# Editing a nanobody against Sulfurisphaera tokodaii adenylate kinase

An exposed methionine projects from a helix of the target, adenylate kinase from Sulfurisphaera tokodaii, offering a nonpolar foothold on a surface rich in charged side chains. The starting nanobody covered it with CDR2, while CDR1 and CDR3 lay across an adjacent strand and a second helix.

Target sequence: MKIGIVTGIPGVGKTTVLSKVKEILEEKKINNKIVNYGDYMLMTAMKLGYVNNRDEMRKLPVEKQKQLQIEAARGIANEAKEGGDGLLFIDTHAVIRTPSGYLPGLPKYVIEEINPRVIFLLEADPKVILDRQKRDTSRSRSDYSDERIISETINFARYAAMASAVLVGATVKIVINVEGDPAVAANEIINSML

Starting nanobody: QVQLQESGGGLVQPGGSLRLSCAASGFTSDYSFFNWVRQAPGEGREWVSSIFIRFGITYYADSVKGRFTIARDNVKNTLYLLMDSLKSDDTAVYYCARSLSLNPDDEDYFFSWGQGTQVTVSS

Predicted complex (target, then binder):
Amino acid sequence: MKIGIVTGIPGVGKTTVLSKVKEILEEKKINNKIVNYGDYMLMTAMKLGYVNNRDEMRKLPVEKQKQLQIEAARGIANEAKEGGDGLLFIDTHAVIRTPSGYLPGLPKYVIEEINPRVIFLLEADPKVILDRQKRDTSRSRSDYSDERIISETINFARYAAMASAVLVGATVKIVINVEGDPAVAANEIINSML
Amino acid sequence: QVQLQESGGGLVQPGGSLRLSCAASGFTSDYSFFNWVRQAPGEGREWVSSIFIRFGITYYADSVKGRFTIARDNVKNTLYLLMDSLKSDDTAVYYCARSLSLNPDDEDYFFSWGQGTQVTVSS
Repeated sequence: MKIGIVTGIPGVGKTTVLSKVKEILEEKKINNKIVNYGDYMLMTAMKLGYVNNRDEMRKLPVEKQKQLQIEAARGIANEAKEGGDGLLFIDTHAVIRTPSGYLPGLPKYVIEEINPRVIFLLEADPKVILDRQKRDTSRSRSDYSDERIISETINFARYAAMASAVLVGATVKIVINVEGDPAVAANEIINSML
Repeated sequence: QVQLQESGGGLVQPGGSLRLSCAASGFTSDYSFFNWVRQAPGEGREWVSSIFIRFGITYYADSVKGRFTIARDNVKNTLYLLMDSLKSDDTAVYYCARSLSLNPDDEDYFFSWGQGTQVTVSS
């Protein structure tokens, strides 16, 4: 299967766009897999007997968490290899904003195992992103305080995606999520892979 | 378009058992989560159980763990929820839903829903 990575900062509407990607591919009868990276890590850890749930995975030593990232990346690459013709999309992050700085989501030891064709950067108006983040009760209040921080995080996501792409010769593609019309972004993502 | 149809609901006594079914129609990738979600009268939706089709890995809410079993018949493309030791608190409309990820607190993660089947547990 051809591998694409779909990224976007929290509040960009990535879940809605990927749900639309899934629906369109099923309508077209295109063989496909859409993989949440964090869920795949959890399933890998459960299969290996390391954990029984996500809370236990969060408590694992940093070295074990890195090992799970690598094993999850290898497992996903193997799903693409065994899946025949079709499209595999990885739902993940290019950058993670932390109190100590921006953490790359696609480091060398992950991106090399995946070897994607395209890294998609799903983007939207920073005002729209901010409004969605403020409505999301599952996030910290201080993660994104204004549009300037959101715009900065978008830029660092672009930098991180390009840095990861250089390691494997992938394309980086910016895709705009049109408010109220996720099919626009979904079709652009699909067409870039066909 | 994939469509989901629940069946097997009904009236049961406390301590009784029931089997719900969810039939999928249309093209279905096995690389997704199938979920049972319930809604009691006047309440929000509560996630009950999930199965990741590819690996057969199952997940349960604490409120149903040990009493409910999620299973799939690969031949019939049918999802089941086996409910044992039913309590009055289990009274709800039960929905079958698909998701791309395991995030039961986020309604945006469910992208395909059945119409629901009523389960009533009363003495």

All structures were modelled, and every statement about binding is a prediction from those models rather than a measurement. Residues are numbered sequentially along each chain, without an antibody numbering scheme. Each variant was made from, and compared with, the parent sequence, meaning the best nanobody up to that point.

## 1. T28->R + Y31->W + F111->T

T28->R + Y31->W + F111->T was predicted to be strongly deleterious. In CDR1, R28 brought a positive charge against target K29, while W31 stayed on the target strand and reached target Y40. In CDR3, F111 had rested on target S19 and K22, but threonine only grazed S19. Charge repulsion and lost aromatic packing may both have contributed.

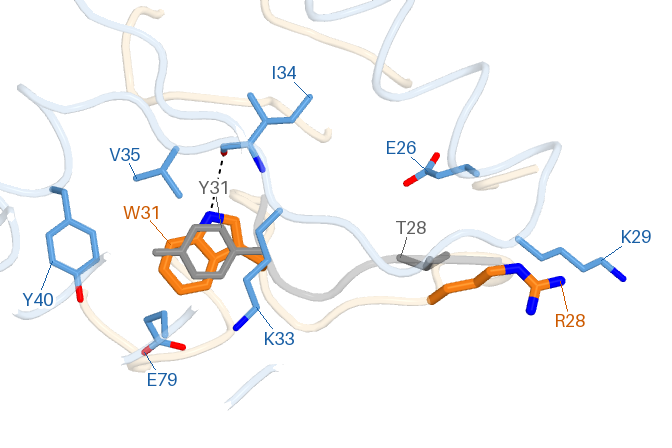
Y31->W and T28->R near target K29, K33, V35 and Y40, with old side chains in gray, new ones in orange and target residues in blue. In every panel, a dashed line is a polar contact in that particular model; the discussion ignores those that don't recur across predictions.

## 2. Y31->V + F33->I

The CDR1 pair Y31->V + F33->I gave a poorer predicted binder. Y31 had covered target K33, I34, V35 and E79, whereas valine merely brushed target K22. Isoleucine kept little of the contact between binder F33 and target D39. These smaller, branched side chains probably lacked the reach of the rings they replaced.

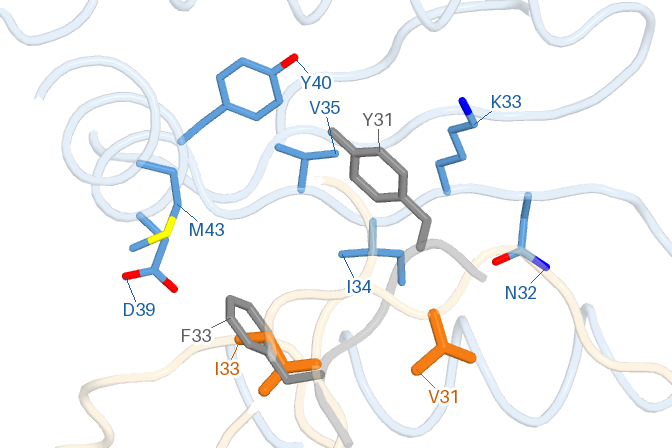
Y31->V and F33->I beside target K33, I34, V35 and D39.

## 3. F33->Q + D108->W

F33->Q + D108->W was predicted to weaken binding greatly. In the parent sequence, F33 lay against target D39, and D108 of CDR3 skimmed target T15 and S19. The variant could not be placed reliably, so its contacts cannot distinguish the cost of a lost ring from that of added bulk.

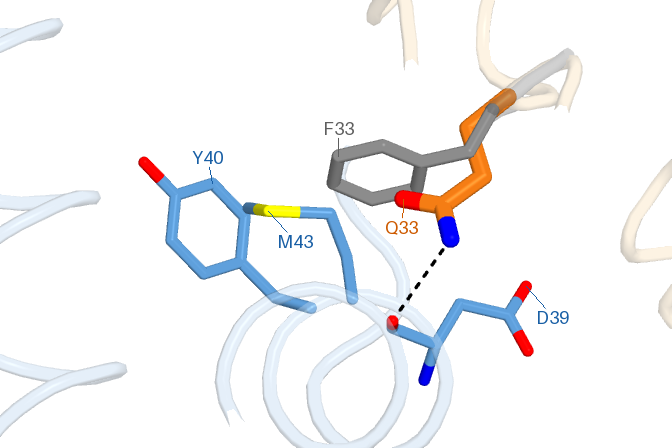
F33->Q with target D39, Y40 and M43, the parent binder superimposed on the new pose.

## 4. F33->K + F55->D

With F33->K + F55->D, the nanobody became a far poorer predicted binder. The phenylalanines had contacted target D39 from CDR1 and target Y40 and M43 from CDR2, and no dependable pose emerged without them. Although lysine might seem a good partner for target D39, burying charges beside a nonpolar patch is generally costly, which may explain the result.

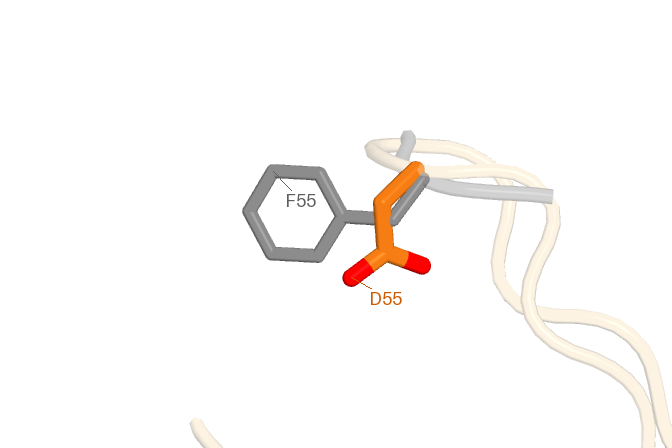
F55->D with the parent binder overlaid on the new pose and no target residue near enough to draw.

## 5. R54->H

R54->H in CDR2 was predicted to be neutral and was not retained. Arginine had formed a salt bridge with target E79 while sitting near the like charge of target K33. Histidine instead lay against E79 and hydrogen-bonded to it, so relief from repulsion may have offset the lost salt bridge.

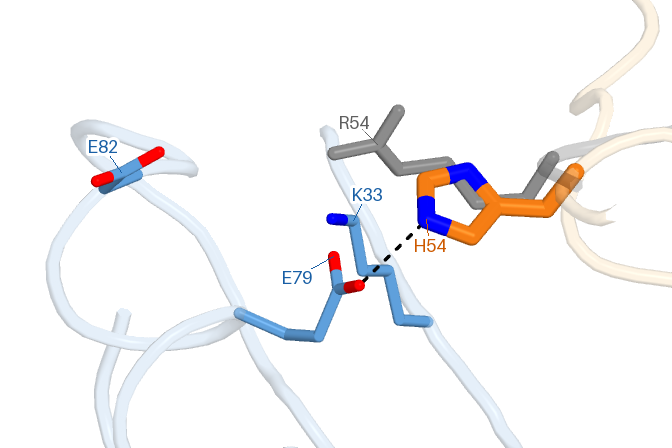
R54->H among target K33, E79 and E82.

## 6. R54->Y

R54->Y was predicted to strengthen binding slightly. Tyrosine replaced the salt bridge to target E79 with a hydrogen bond and leaned on both E79 and target K33. A long, uncharged ring plausibly suited this pair of opposite charges. Elsewhere, binder F111 gained contact with target E23, and binder Y31 lost contact with E79. This variant became the parent sequence.

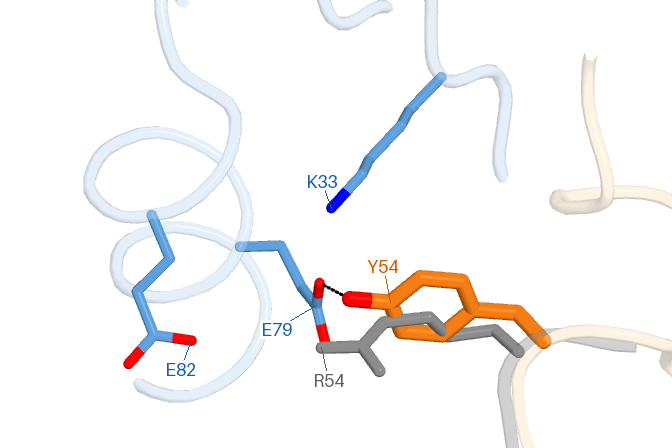
R54->Y alongside target K33, E79 and E82.

## 7. F52->M + Y59->V + F111->Q

Predicted binding weakened sharply with F52->M + Y59->V + F111->Q. In CDR2, F52 had covered target M43 and Y59 had covered target M46, while F111 of CDR3 spanned target S19, K22 and E23. No trustworthy pose was obtained, perhaps because aromatic surface was removed from two parts of the interface at once.

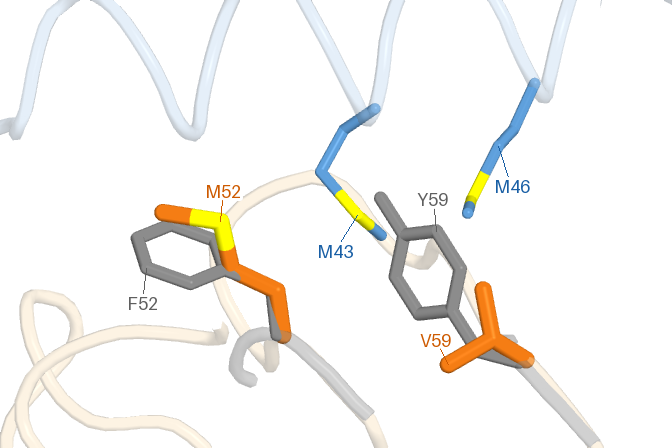
Y59->V and F52->M near target M43 and M46, with the parent binder laid over the new pose.

## 8. F33->R + Y109->Q + F111->H

F33->R + Y109->Q + F111->H was predicted to be highly deleterious. The edits put more polar side chains where F33 had met target D39, Y109 had met target T15, and F111 had met the helix bearing target S19. The new placement was too uncertain to assign the loss to any one edit.

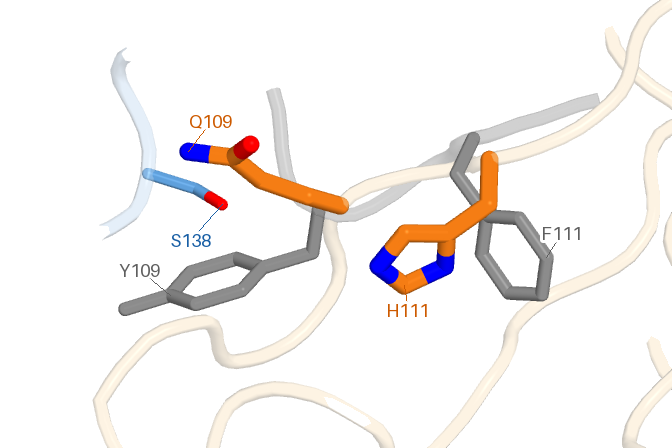
F111->H and Y109->Q with target S138, the parent binder aligned to the new pose.

## 9. Y31->L + Y54->R

Y31->L + Y54->R produced a better predicted binder. Leucine kept the contacts of Y31 with target K33 and V35, giving up target I34 and gaining target E79. The restored arginine formed salt bridges with target E79 and E82. Binder F33 and Y59 also reached target M43, and binder F52 reached target Y40.

Because position 54 had reverted, this variant differed from the start only by Y31->L, which isolates leucine as the source of the predicted gain over that design. Its shape may have let the neighbouring rings settle more closely on the methionine patch. The variant was carried forward as the parent sequence.

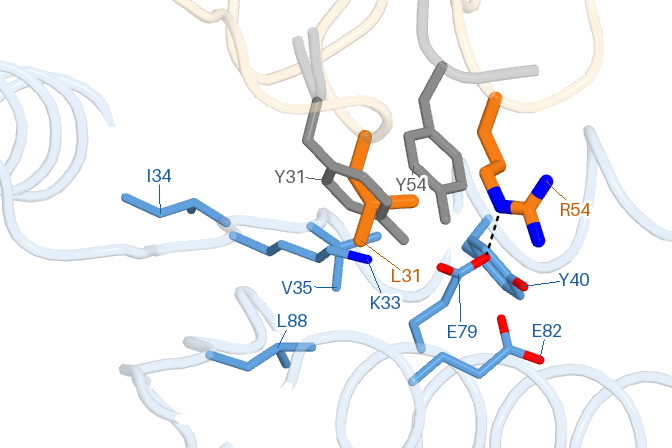
Y31->L and Y54->R with target K33, I34, V35, E79 and E82.

## 10. S101->V

The single CDR3 edit S101->V was predicted to weaken binding severely. Serine had made only light contact with target N36 and D39, but the variant adopted a different pose, with valine against target E179, outside the original site. The original arrangement may have needed a small or polar residue here.

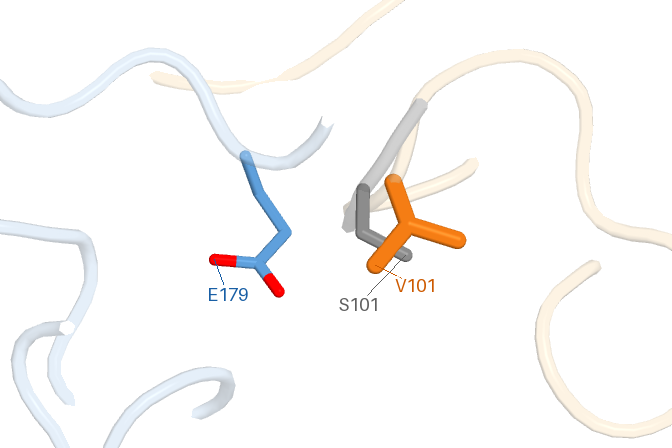
S101->V next to target E179, with the parent binder superimposed on the new pose.

## 11. S29->D + D108->G + F111->V

S29->D + D108->G + F111->V was a poorer predicted binder. Positions 29 and 108 had been largely idle, and now D29 formed a salt bridge with target K22 while the G108 backbone hydrogen-bonded to target S19. Like the ring before it, V111 touched both of those residues.

Elsewhere, binder D30 paired with target K33 but approached the like-charged target E79, and binder R54 came near K33. Binder L31 and F52 lost their hold on target V35 and Y40, respectively. The new polar bonds apparently did not repay the repulsion and lost packing.

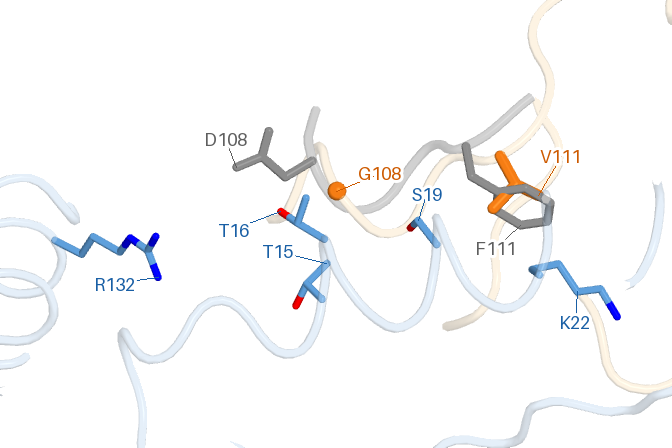
F111->V and D108->G near target T15, T16, S19 and K22.

## 12. I57->V

I57->V in CDR2 left predicted binding essentially unchanged and was not kept. Valine preserved the contacts with target M43 and M46 but no longer reached target K47, while binder F55 picked up target T44. Covering the methionines seemed to be this position's main role.

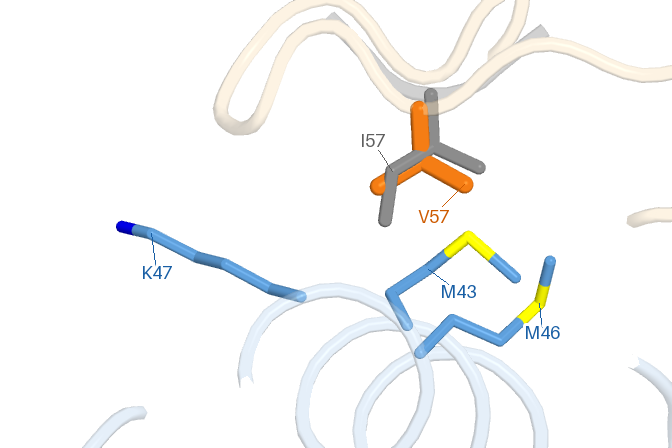
I57->V facing target M43, M46 and K47.

## 13. L31->F + L100->S

A large loss in predicted binding followed L31->F + L100->S. L31 had fitted against target K33, V35 and E79, and L100 of CDR3 against the nonpolar target L18 and I34. Serine would cover that pair poorly, but with two edits and no reliable pose, this explanation remains tentative.

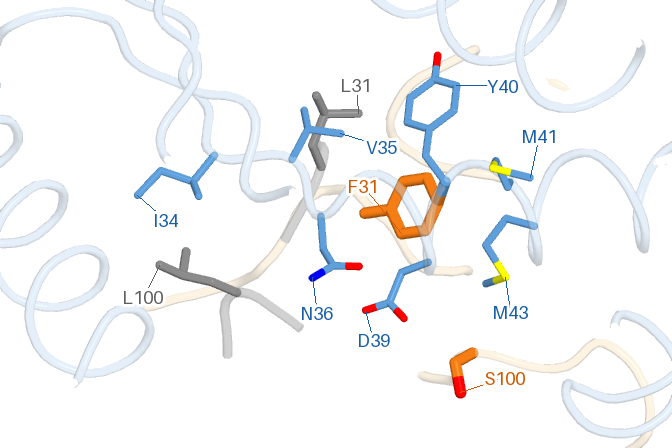
L31->F and L100->S with target I34, V35, N36, D39 and Y40.

## 14. L31->N

L31->N alone was predicted to be strongly deleterious. Unlike leucine, asparagine made no persistent target contact. Binder F33, F52 and R54 lost their respective contacts with target D39, Y40 and E82, while binder F27 settled on target E26, K29 and I30. Since asparagine and leucine are similar in size, polarity was the likely problem opposite target V35.

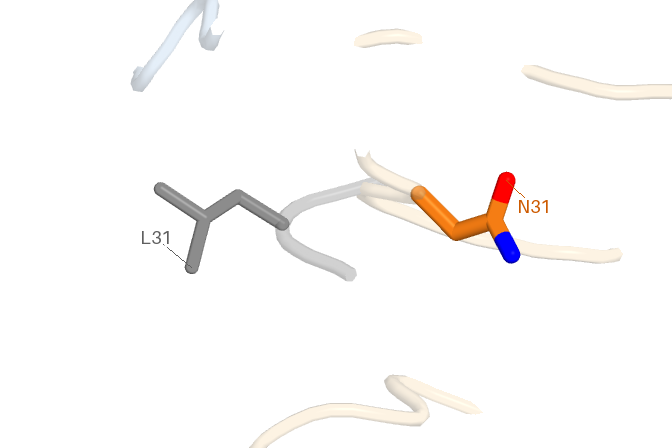
L31->N with the parent binder overlaid on the new pose and no target residue within drawing range.

## 15. F55->W + D106->E + Y109->A

F55->W + D106->E + Y109->A was predicted to be slightly beneficial. The larger W55 ring kept target Y40, M43 and K47 and added target T44. In CDR3, alanine largely gave up the contact of Y109 with target T15, while E106 touched and hydrogen-bonded to that threonine, which the shorter aspartate had not done. Binder D108 gained a hydrogen bond to target T16, and binder R54 lost its salt bridge to target E82. All three edits were retained, though their individual contributions were unresolved.

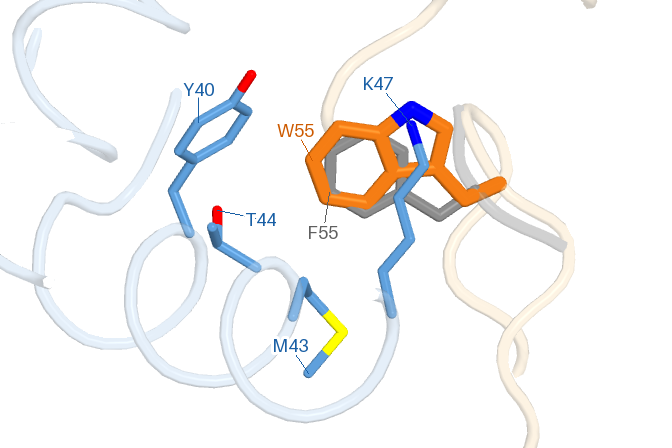
F55->W against target Y40, M43, T44 and K47.

## The resulting design and the target's preferences

Variant 15 was the best design overall, differing from the start by Y31->L + F55->W + D106->E + Y109->A. It was a far better predicted binder than the starting nanobody, and its interface was modelled with confidence.

Final nanobody: QVQLQESGGGLVQPGGSLRLSCAASGFTSDLSFFNWVRQAPGEGREWVSSIFIRWGITYYADSVKGRFTIARDNVKNTLYLLMDSLKSDDTAVYYCARSLSLNPDEEDAFFSWGQGTQVTVSS

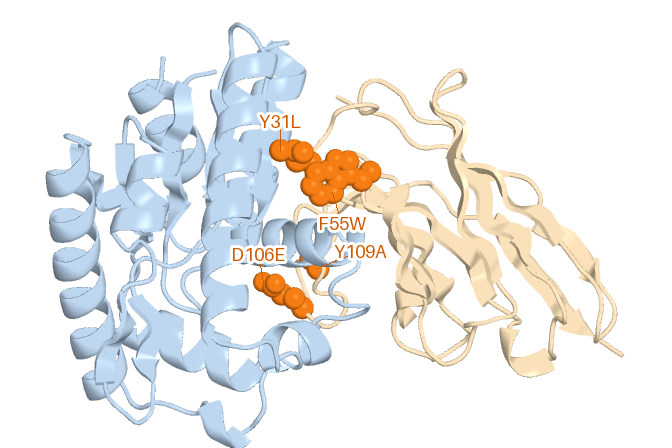
The final complex, with the target in pale blue, the binder in pale orange and side chains that differ from the start as orange spheres.

The predictions favored broad nonpolar coverage of target Y40, M43 and M46, supplied by aromatic residues at binder positions 33, 52, 55 and 59 and isoleucine or valine at 57. The clearest single preference was for leucine at binder position 31, over target K33 and V35. Position 54 was more permissive, accepting arginine, histidine or tyrosine as a polar partner for target E79.

In CDR3, the favored design kept L100 on target L18 and I34, a small S101 beside target N36, and F111 on target S19 and K22. Its acidic E106 and D108 hydrogen-bonded to target T15 and T16, and its R98 paired with target E26.

The predictions disfavored asparagine at binder position 31 and valine at 101. On the less direct evidence of combined edits, they also argued against placing like charges together and against trading F33, F55, L100 or F111 for smaller or more polar side chains.